Q: A cysteine on a strand, with two phenylalanines nearby and a helix alongside, marks this site on the UPF0102 protein O6P33_00040 from Gammaproteobacteria. The binder is a nanobody of 115 residues.

The target sequence: MRRRLTKHLKIGKAAEQHALNHLKKSGLSIITQNWSCRFGEIDLIMLEQETVVFVEVRYRKNTHFGGALDSINQAKRDKLVRTAEVFLNEYPQWLEHSCRFDVITAQPCTAQVFNLDWIQDAFET

The starting nanobody: QLQLVESGGGLVQAGGSMRLSCAASRNVESLIVGWHRQAPGKQRELVAKIFFDKAYYADSVKGRFTISRDNTKNTVYLQMNSLKVEDTAVYYCAAKRVFSRPEYWGQGTQVTVSS

Predicted complex (target, then binder):
Amino acid sequence: MRRRLTKHLKIGKAAEQHALNHLKKSGLSIITQNWSCRFGEIDLIMLEQETVVFVEVRYRKNTHFGGALDSINQAKRDKLVRTAEVFLNEYPQWLEHSCRFDVITAQPCTAQVFNLDWIQDAFET
Amino acid sequence: QLQLVESGGGLVQAGGSMRLSCAASRNVESLIVGWHRQAPGKQRELVAKIFFDKAYYADSVKGRFTISRDNTKNTVYLQMNSLKVEDTAVYYCAAKRVFSRPEYWGQGTQVTVSS
Repeated sequence: MRRRLTKHLKIGKAAEQHALNHLKKSGLSIITQNWSCRFGEIDLIMLEQETVVFVEVRYRKNTHFGGALDSINQAKRDKLVRTAEVFLNEYPQWLEHSCRFDVITAQPCTAQVFNLDWIQDAFET
Repeated sequence: QLQLVESGGGLVQAGGSMRLSCAASRNVESLIVGWHRQAPGKQRELVAKIFFDKAYYADSVKGRFTISRDNTKNTVYLQMNSLKVEDTAVYYCAAKRVFSRPEYWGQGTQVTVSS
């Protein structure tokens, strides 16, 4: 069972862990990870001072130049926003805080290392 | 653009009740809507917020005030019971999206509680 789910799950988890470690080094603390509801899942929910930061981590196998934020399509974006809204409804203590949504794209560099591209406020237009 | 109009304020005796209304110019179902108040010489303070079906209350009003929402009327209410003189203030309705700015504010409605 667990032997063959292996490569996709391991790569996704490794990318998430690298993103989490990077965010912690940048001064953010974790609220929770892999939070889900019937509408979707948020990879990381972090706290930066008084701002709740919802983070989507994307694994990107070698992409051409210029394409770093293309992109969570609108349907996926709507699901992520809705999921974050449900989180805030379930934990209303965070309603006092500012919120933002960030995207981290993880591109493999060597076997266990990722190049991370951190796009803050990715869903604000 | 979102417009918010408060109503229902006025003069009430201590121990009495009053209901404030915040009418929105469009659907506010997915917004965080709150009531704030500012007494003379004091800073504006949060009283209550509602988001979908969950509410948050300041400690000074818990058990006495209830915030509610009627999405068919685009209106948020603040039911104020067991009013005290220290509840005297201008009450403001405010709304925001989770991930956006700016915050939208009404012009306020005066609540005066007499002893």

How do the two meet?

A: Every structure and every effect on binding here is computed, and none is measured. Numbering runs sequentially along each chain, with no antibody scheme.

In the binder's CDR3, F99 lies against target F54, V81, A84, C99, R100 and F101, while binder V98 touches target L88 and C99. In CDR2, F51 rests on target E85, L88, N89 and L95. Binder K49, D53 and Y56 hydrogen-bond to the target's L95 backbone, N89 and E96, respectively. Each variant is compared with the parent sequence, meaning the best design so far.

Q: Is the F99->M variant a stronger binder?

A: No, it's predicted to be weaker. The binder's phenylalanine spans a mostly nonpolar patch between the target's helix and strands. With methionine, the nanobody cannot be placed reliably. A flexible chain probably covers that patch less well than a flat ring, even though both are hydrophobic.

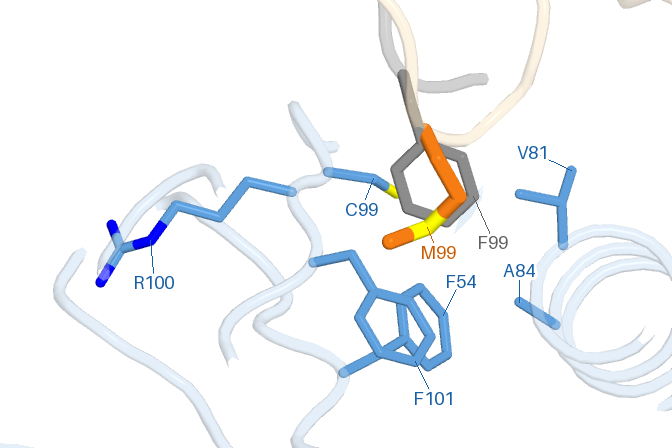
Binder F99->M, with the old side chain gray, the new one orange, and target F54, V81, A84, C99, R100 and F101 blue. Each close-up shows one of several predicted models, with close polar atoms joined by dashes; the discussion ignores those that don't recur across predictions.

Q: How would you categorise K54->Q: affinity-enhancing, affinity-reducing or affinity-neutral?

A: Affinity-reducing, by prediction. This CDR2 lysine leans on target N89, and the glutamine variant has no dependable binding geometry. The swap removes a positive charge, but the contacts do not show whether that is the cause.

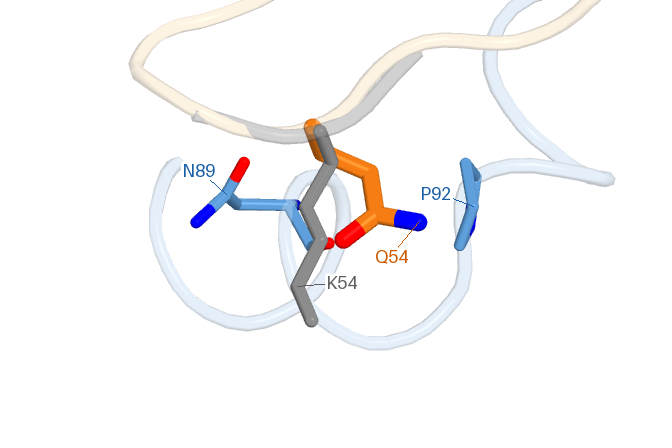
Binder K54->Q near target N89 and P92, with the variant laid onto the parent's pose.

Q: Is S30->R a gain or a loss for binding, in your view?

A: A large predicted gain. Serine in CDR1 only grazes target E85, whereas arginine reaches it and forms a salt bridge. That pairing seems to outweigh both the like charge of nearby target R82 and the loss of binder I32's contact with target L95. R30 joins the parent sequence.

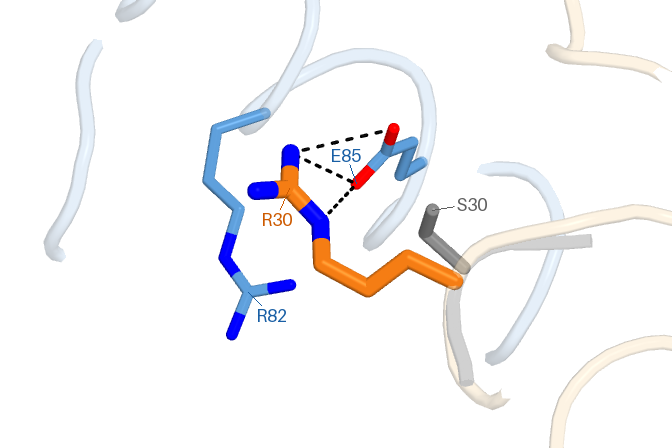
Binder S30->R beside target R82 and E85.

Q: Does S100->Y make a stronger binder?

A: No, a weaker one is expected. The CDR3 serine just brushes target T125. Tyrosine settles against that residue, and binder R97 gains a salt bridge with target E85. These added contacts leave the loss unexplained.

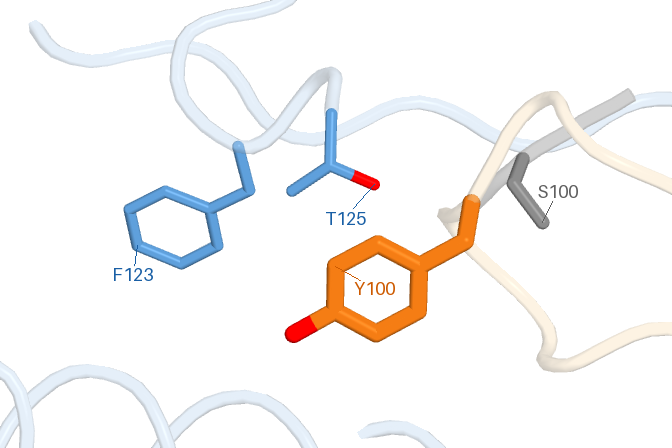
Binder S100->Y with target F123 and T125.

Q: Which category fits K49->Q?

A: Affinity-reducing, as modelled. The CDR2 lysine hydrogen-bonds to the backbone of target L95 and lies along target L95 and E96. Glutamine hardly reaches either. Binder I32 regains target L95 and binder D53 bonds to target N89, but these apparently cannot replace what the longer, charged side chain supplies.

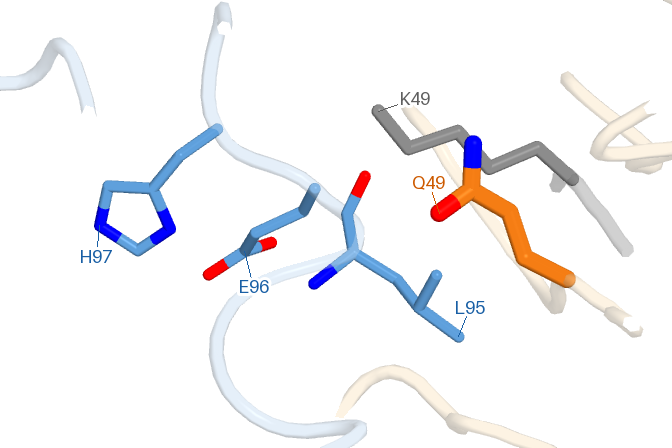
Binder K49->Q with target L95, E96 and H97.

Q: Is F51->E a gain or a loss?

A: A large loss in the predictions. The CDR2 ring sits on target E85, L88 and L95 in the parent sequence, and no trustworthy pose emerges with glutamate. A carboxylate would plausibly pay twice here, by shedding water against the leucines and by facing another negative charge.

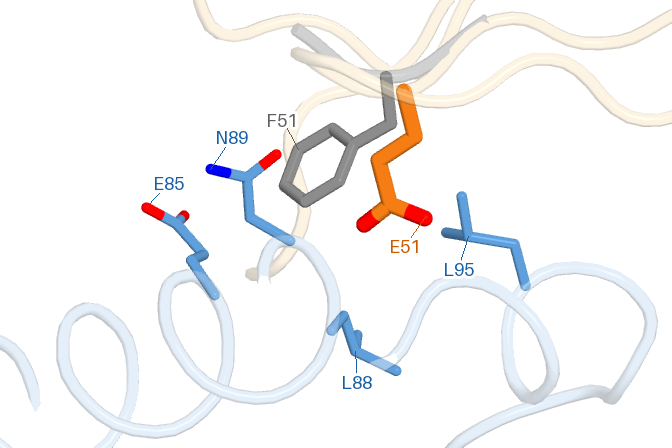
Binder F51->E, overlaid on the parent's pose, with target E85, L88, N89 and L95.

Q: Does the F52->Y variant bind more strongly?

A: No, it's predicted to bind far more weakly. This CDR2 phenylalanine rests against target N89, and with tyrosine the nanobody's placement becomes uncertain. The added hydroxyl may lack room or a hydrogen-bond partner, though no contact establishes that.

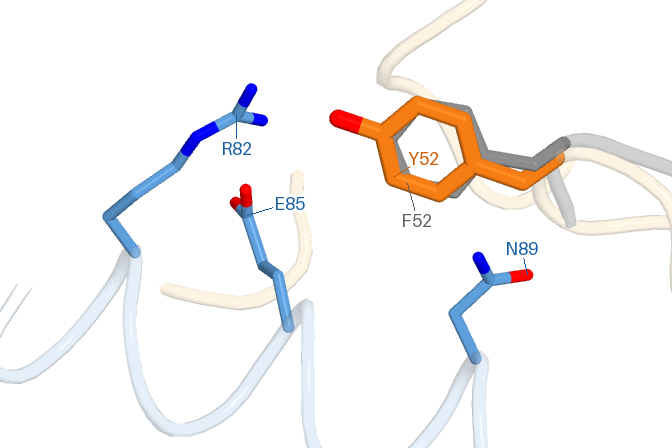
Binder F52->Y, superimposed on the parent's pose, with target R82, E85 and N89.

Q: How would you classify E103->D?

A: Affinity-neutral, as computed. Neither acid makes lasting contact with the target from this CDR3 position, so shortening the side chain while keeping its charge presumably changes little. The parent sequence keeps E103.

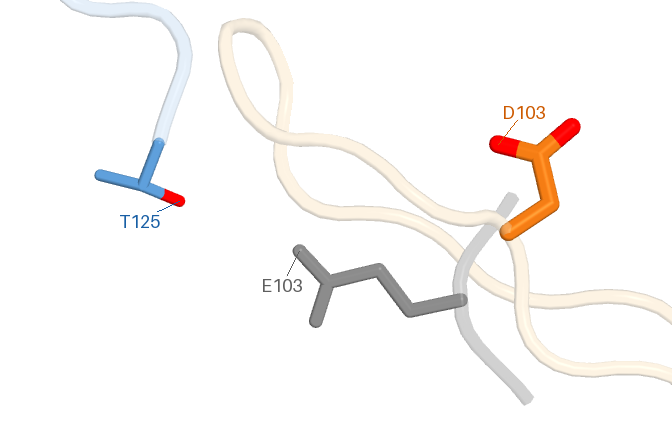
Binder E103->D with target T125.

Q: Does binding gain or lose with F99->R?

A: It's predicted to lose heavily. The ring that lies against target F54, V81 and F101 is gone, and the arginine variant finds no convincing pose. Its charge probably suits this nonpolar patch poorly, especially next to target R100.

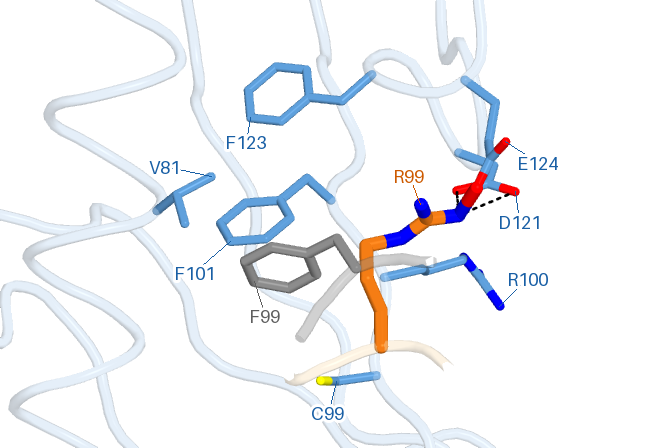
Binder F99->R among target V81, C99, R100, F101, D121, F123 and E124.

Q: Is the F99->W variant a stronger binder?

A: No, it's modelled as much weaker. Phenylalanine fits between target residues on both helix and strands, while tryptophan leaves the complex poorly defined. Being aromatic seems insufficient, and the larger double ring may not fit the space.

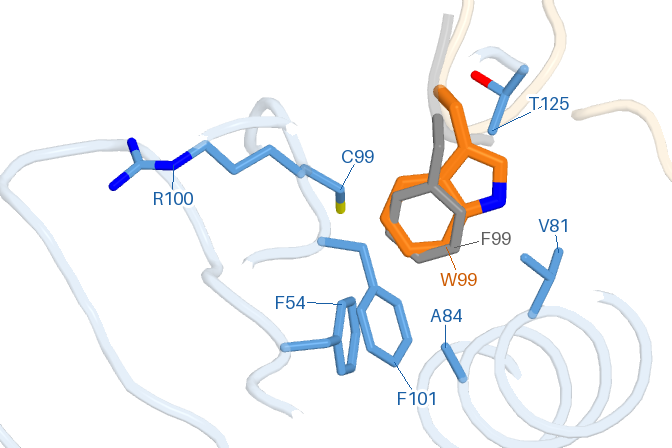
Binder F99->W among target F54, V81, A84, C99, R100, F101 and T125.

Q: Does R101->Q enhance affinity, reduce it or leave it alone?

A: It's expected to reduce it. The CDR3 arginine has only glancing contact with target E124, and glutamine has equally faint contact with target T125. Those touches explain little, but losing a positive charge near an acidic target loop could matter, since charges attract without close packing.

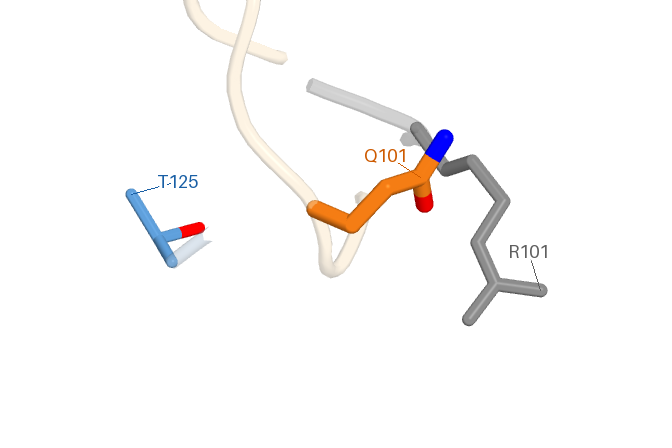
Binder R101->Q near target T125, with the old binder laid onto the new pose.

Q: Would you call K96->Q a gain or a loss?

A: Seemingly neither, as the prediction is a wash. Neither lysine nor glutamine steadily engages the target from this CDR3 position, which may be why the charge makes little difference. K96 stays.

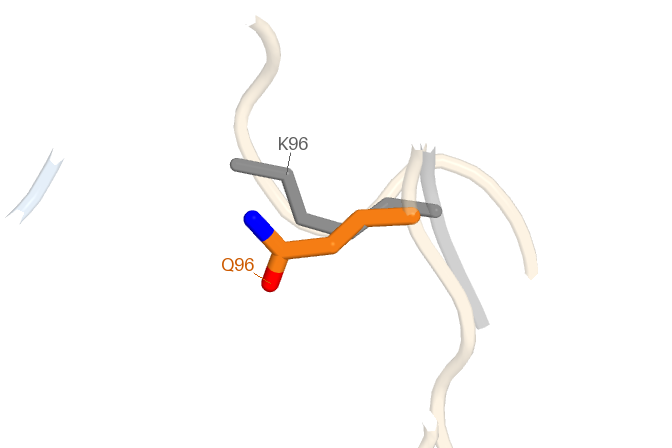
Binder K96->Q, with no target residue close enough to be drawn.

Q: Does S100->I strengthen binding?

A: No, predicted binding is far weaker. Serine's light touch on target T125 gives way to marginal contact with target F123 and E124, which does not account for so large a drop. Isoleucine branches close to the backbone and might distort the loop that presents binder F99.

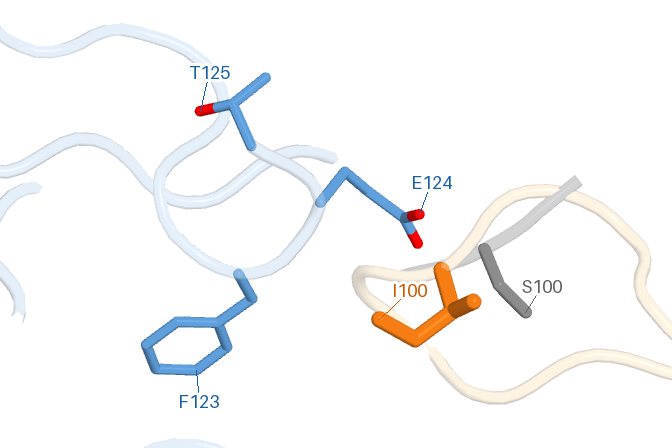
Binder S100->I with target F123, E124 and T125.

Q: What category does F99->Q fall into?

A: Affinity-reducing, by computation. Glutamine still rests on target V81 and F101, but gives up the ring's contacts with target F54, A84, C99 and R100. A slim polar side chain appears to be an incomplete cover for this patch.

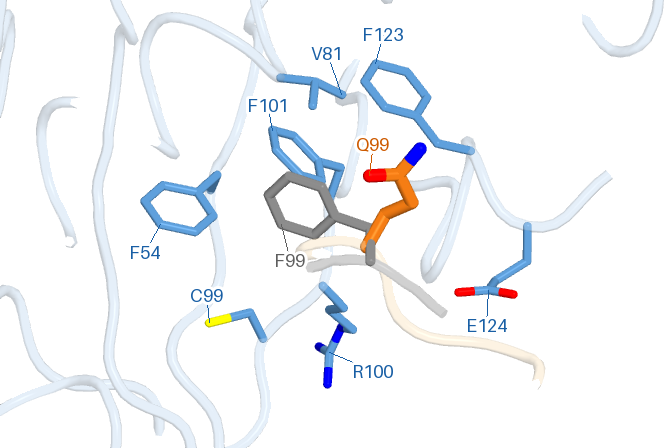
Binder F99->Q among target F54, V81, C99, R100, F101, F123 and E124.

Q: And F51->K, gain or loss?

A: A large predicted loss. The ring's packing against target E85, L88 and L95 gives way to an unresolved pose. Lysine could in principle pair with target E85, yet it fares poorly, as glutamate does. That suggests the neighbouring leucines disfavor a charge of either sign.

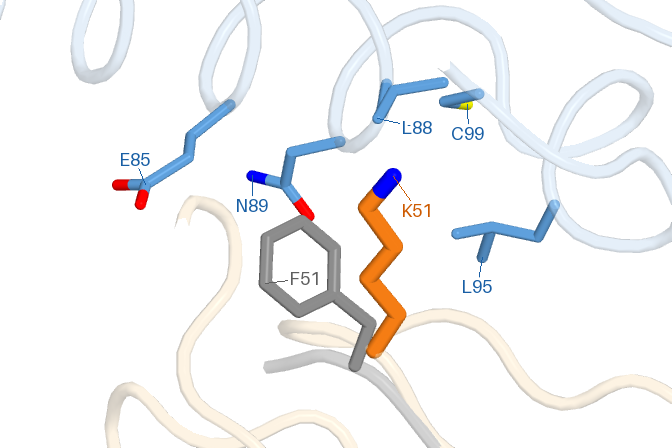
Binder F51->K, placed on the parent's pose, with target E85, L88, N89, L95 and C99.

Q: Is the F51->L variant a stronger binder?

A: Yes, stronger by prediction. Leucine keeps the contacts with target E85, L88 and L95, and its backbone hydrogen-bonds to target N89. Binder I32, framework L46 and F52 also pick up contacts with target L95, E96 and E85, respectively. A smaller nonpolar side chain may let the surrounding surfaces settle closer. L51 joins R30 in the parent sequence.

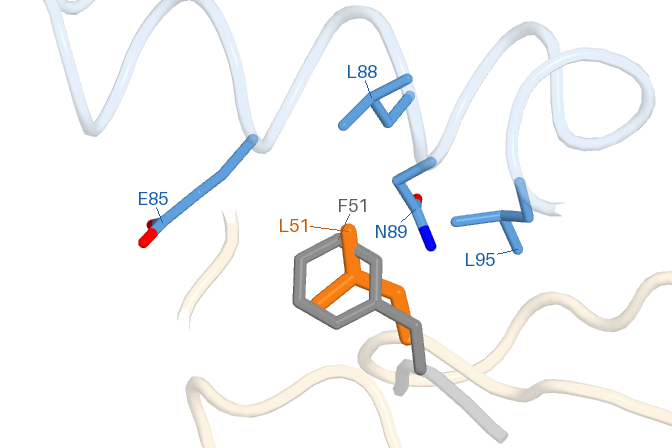
Binder F51->L with target E85, L88, N89 and L95.

Q: How would you categorise K54->G?

A: Affinity-enhancing, as modelled. Lysine lies against target N89 and P92, while glycine instead makes a backbone hydrogen bond to N89. Binder D53 also switches to its backbone to bond with that residue. Since glutamine here is predicted to weaken the starting design, the benefit probably reflects glycine's small size or backbone freedom more than the loss of charge. G54 is carried forward.

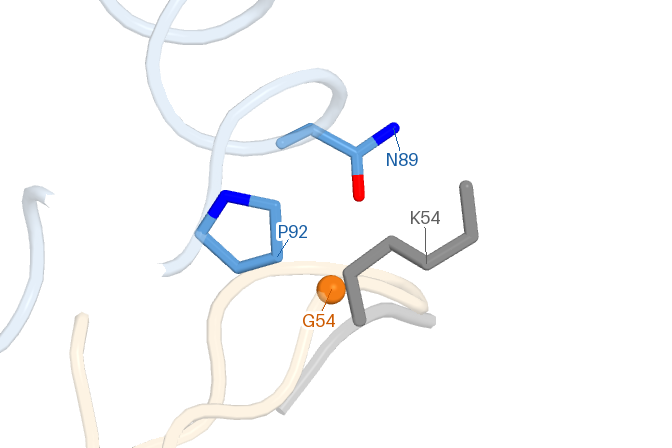
Binder K54->G with target N89 and P92.

Q: Which design ranks highest overall?

A: The one carrying S30->R + F51->L + K54->G. It is predicted to bind far better than the start, and its interface is modelled with confidence.

Its sequence: QLQLVESGGGLVQAGGSMRLSCAASRNVERLIVGWHRQAPGKQRELVAKILFDGAYYADSVKGRFTISRDNTKNTVYLQMNSLKVEDTAVYYCAAKRVFSRPEYWGQGTQVTVSS

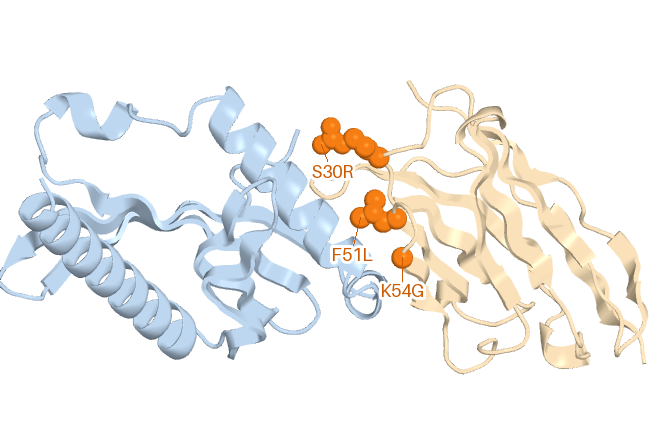
The whole final complex, with the target pale blue, the binder pale orange, and the side chains that differ from the start as orange spheres.

Q: What does this target want from a binder?

A: The predictions favor nonpolar side chains of a particular size at two binder positions. At 99, phenylalanine covers the patch around target C99 and F101 and outranks methionine, glutamine, arginine and tryptophan. At 51, leucine suits target L88 and L95 better than phenylalanine, while either charge is strongly disfavored.

Around these, they favor positive side chains with reach. Binder R30 pairs with target E85, binder K49 bonds to the backbone of target L95, and binder R101 forms salt bridges with target D121 and E124 in the final model. Glycine is preferred at binder 54, where the CDR2 backbone meets target N89.

They also favor keeping binder F52 over tyrosine, keeping binder S100 over the bulkier tyrosine or isoleucine, and avoiding glutamine at binder 49, 54 and 101. The swaps at binder 96 and 103, which have no steady contact with the target, leave predicted binding about the same.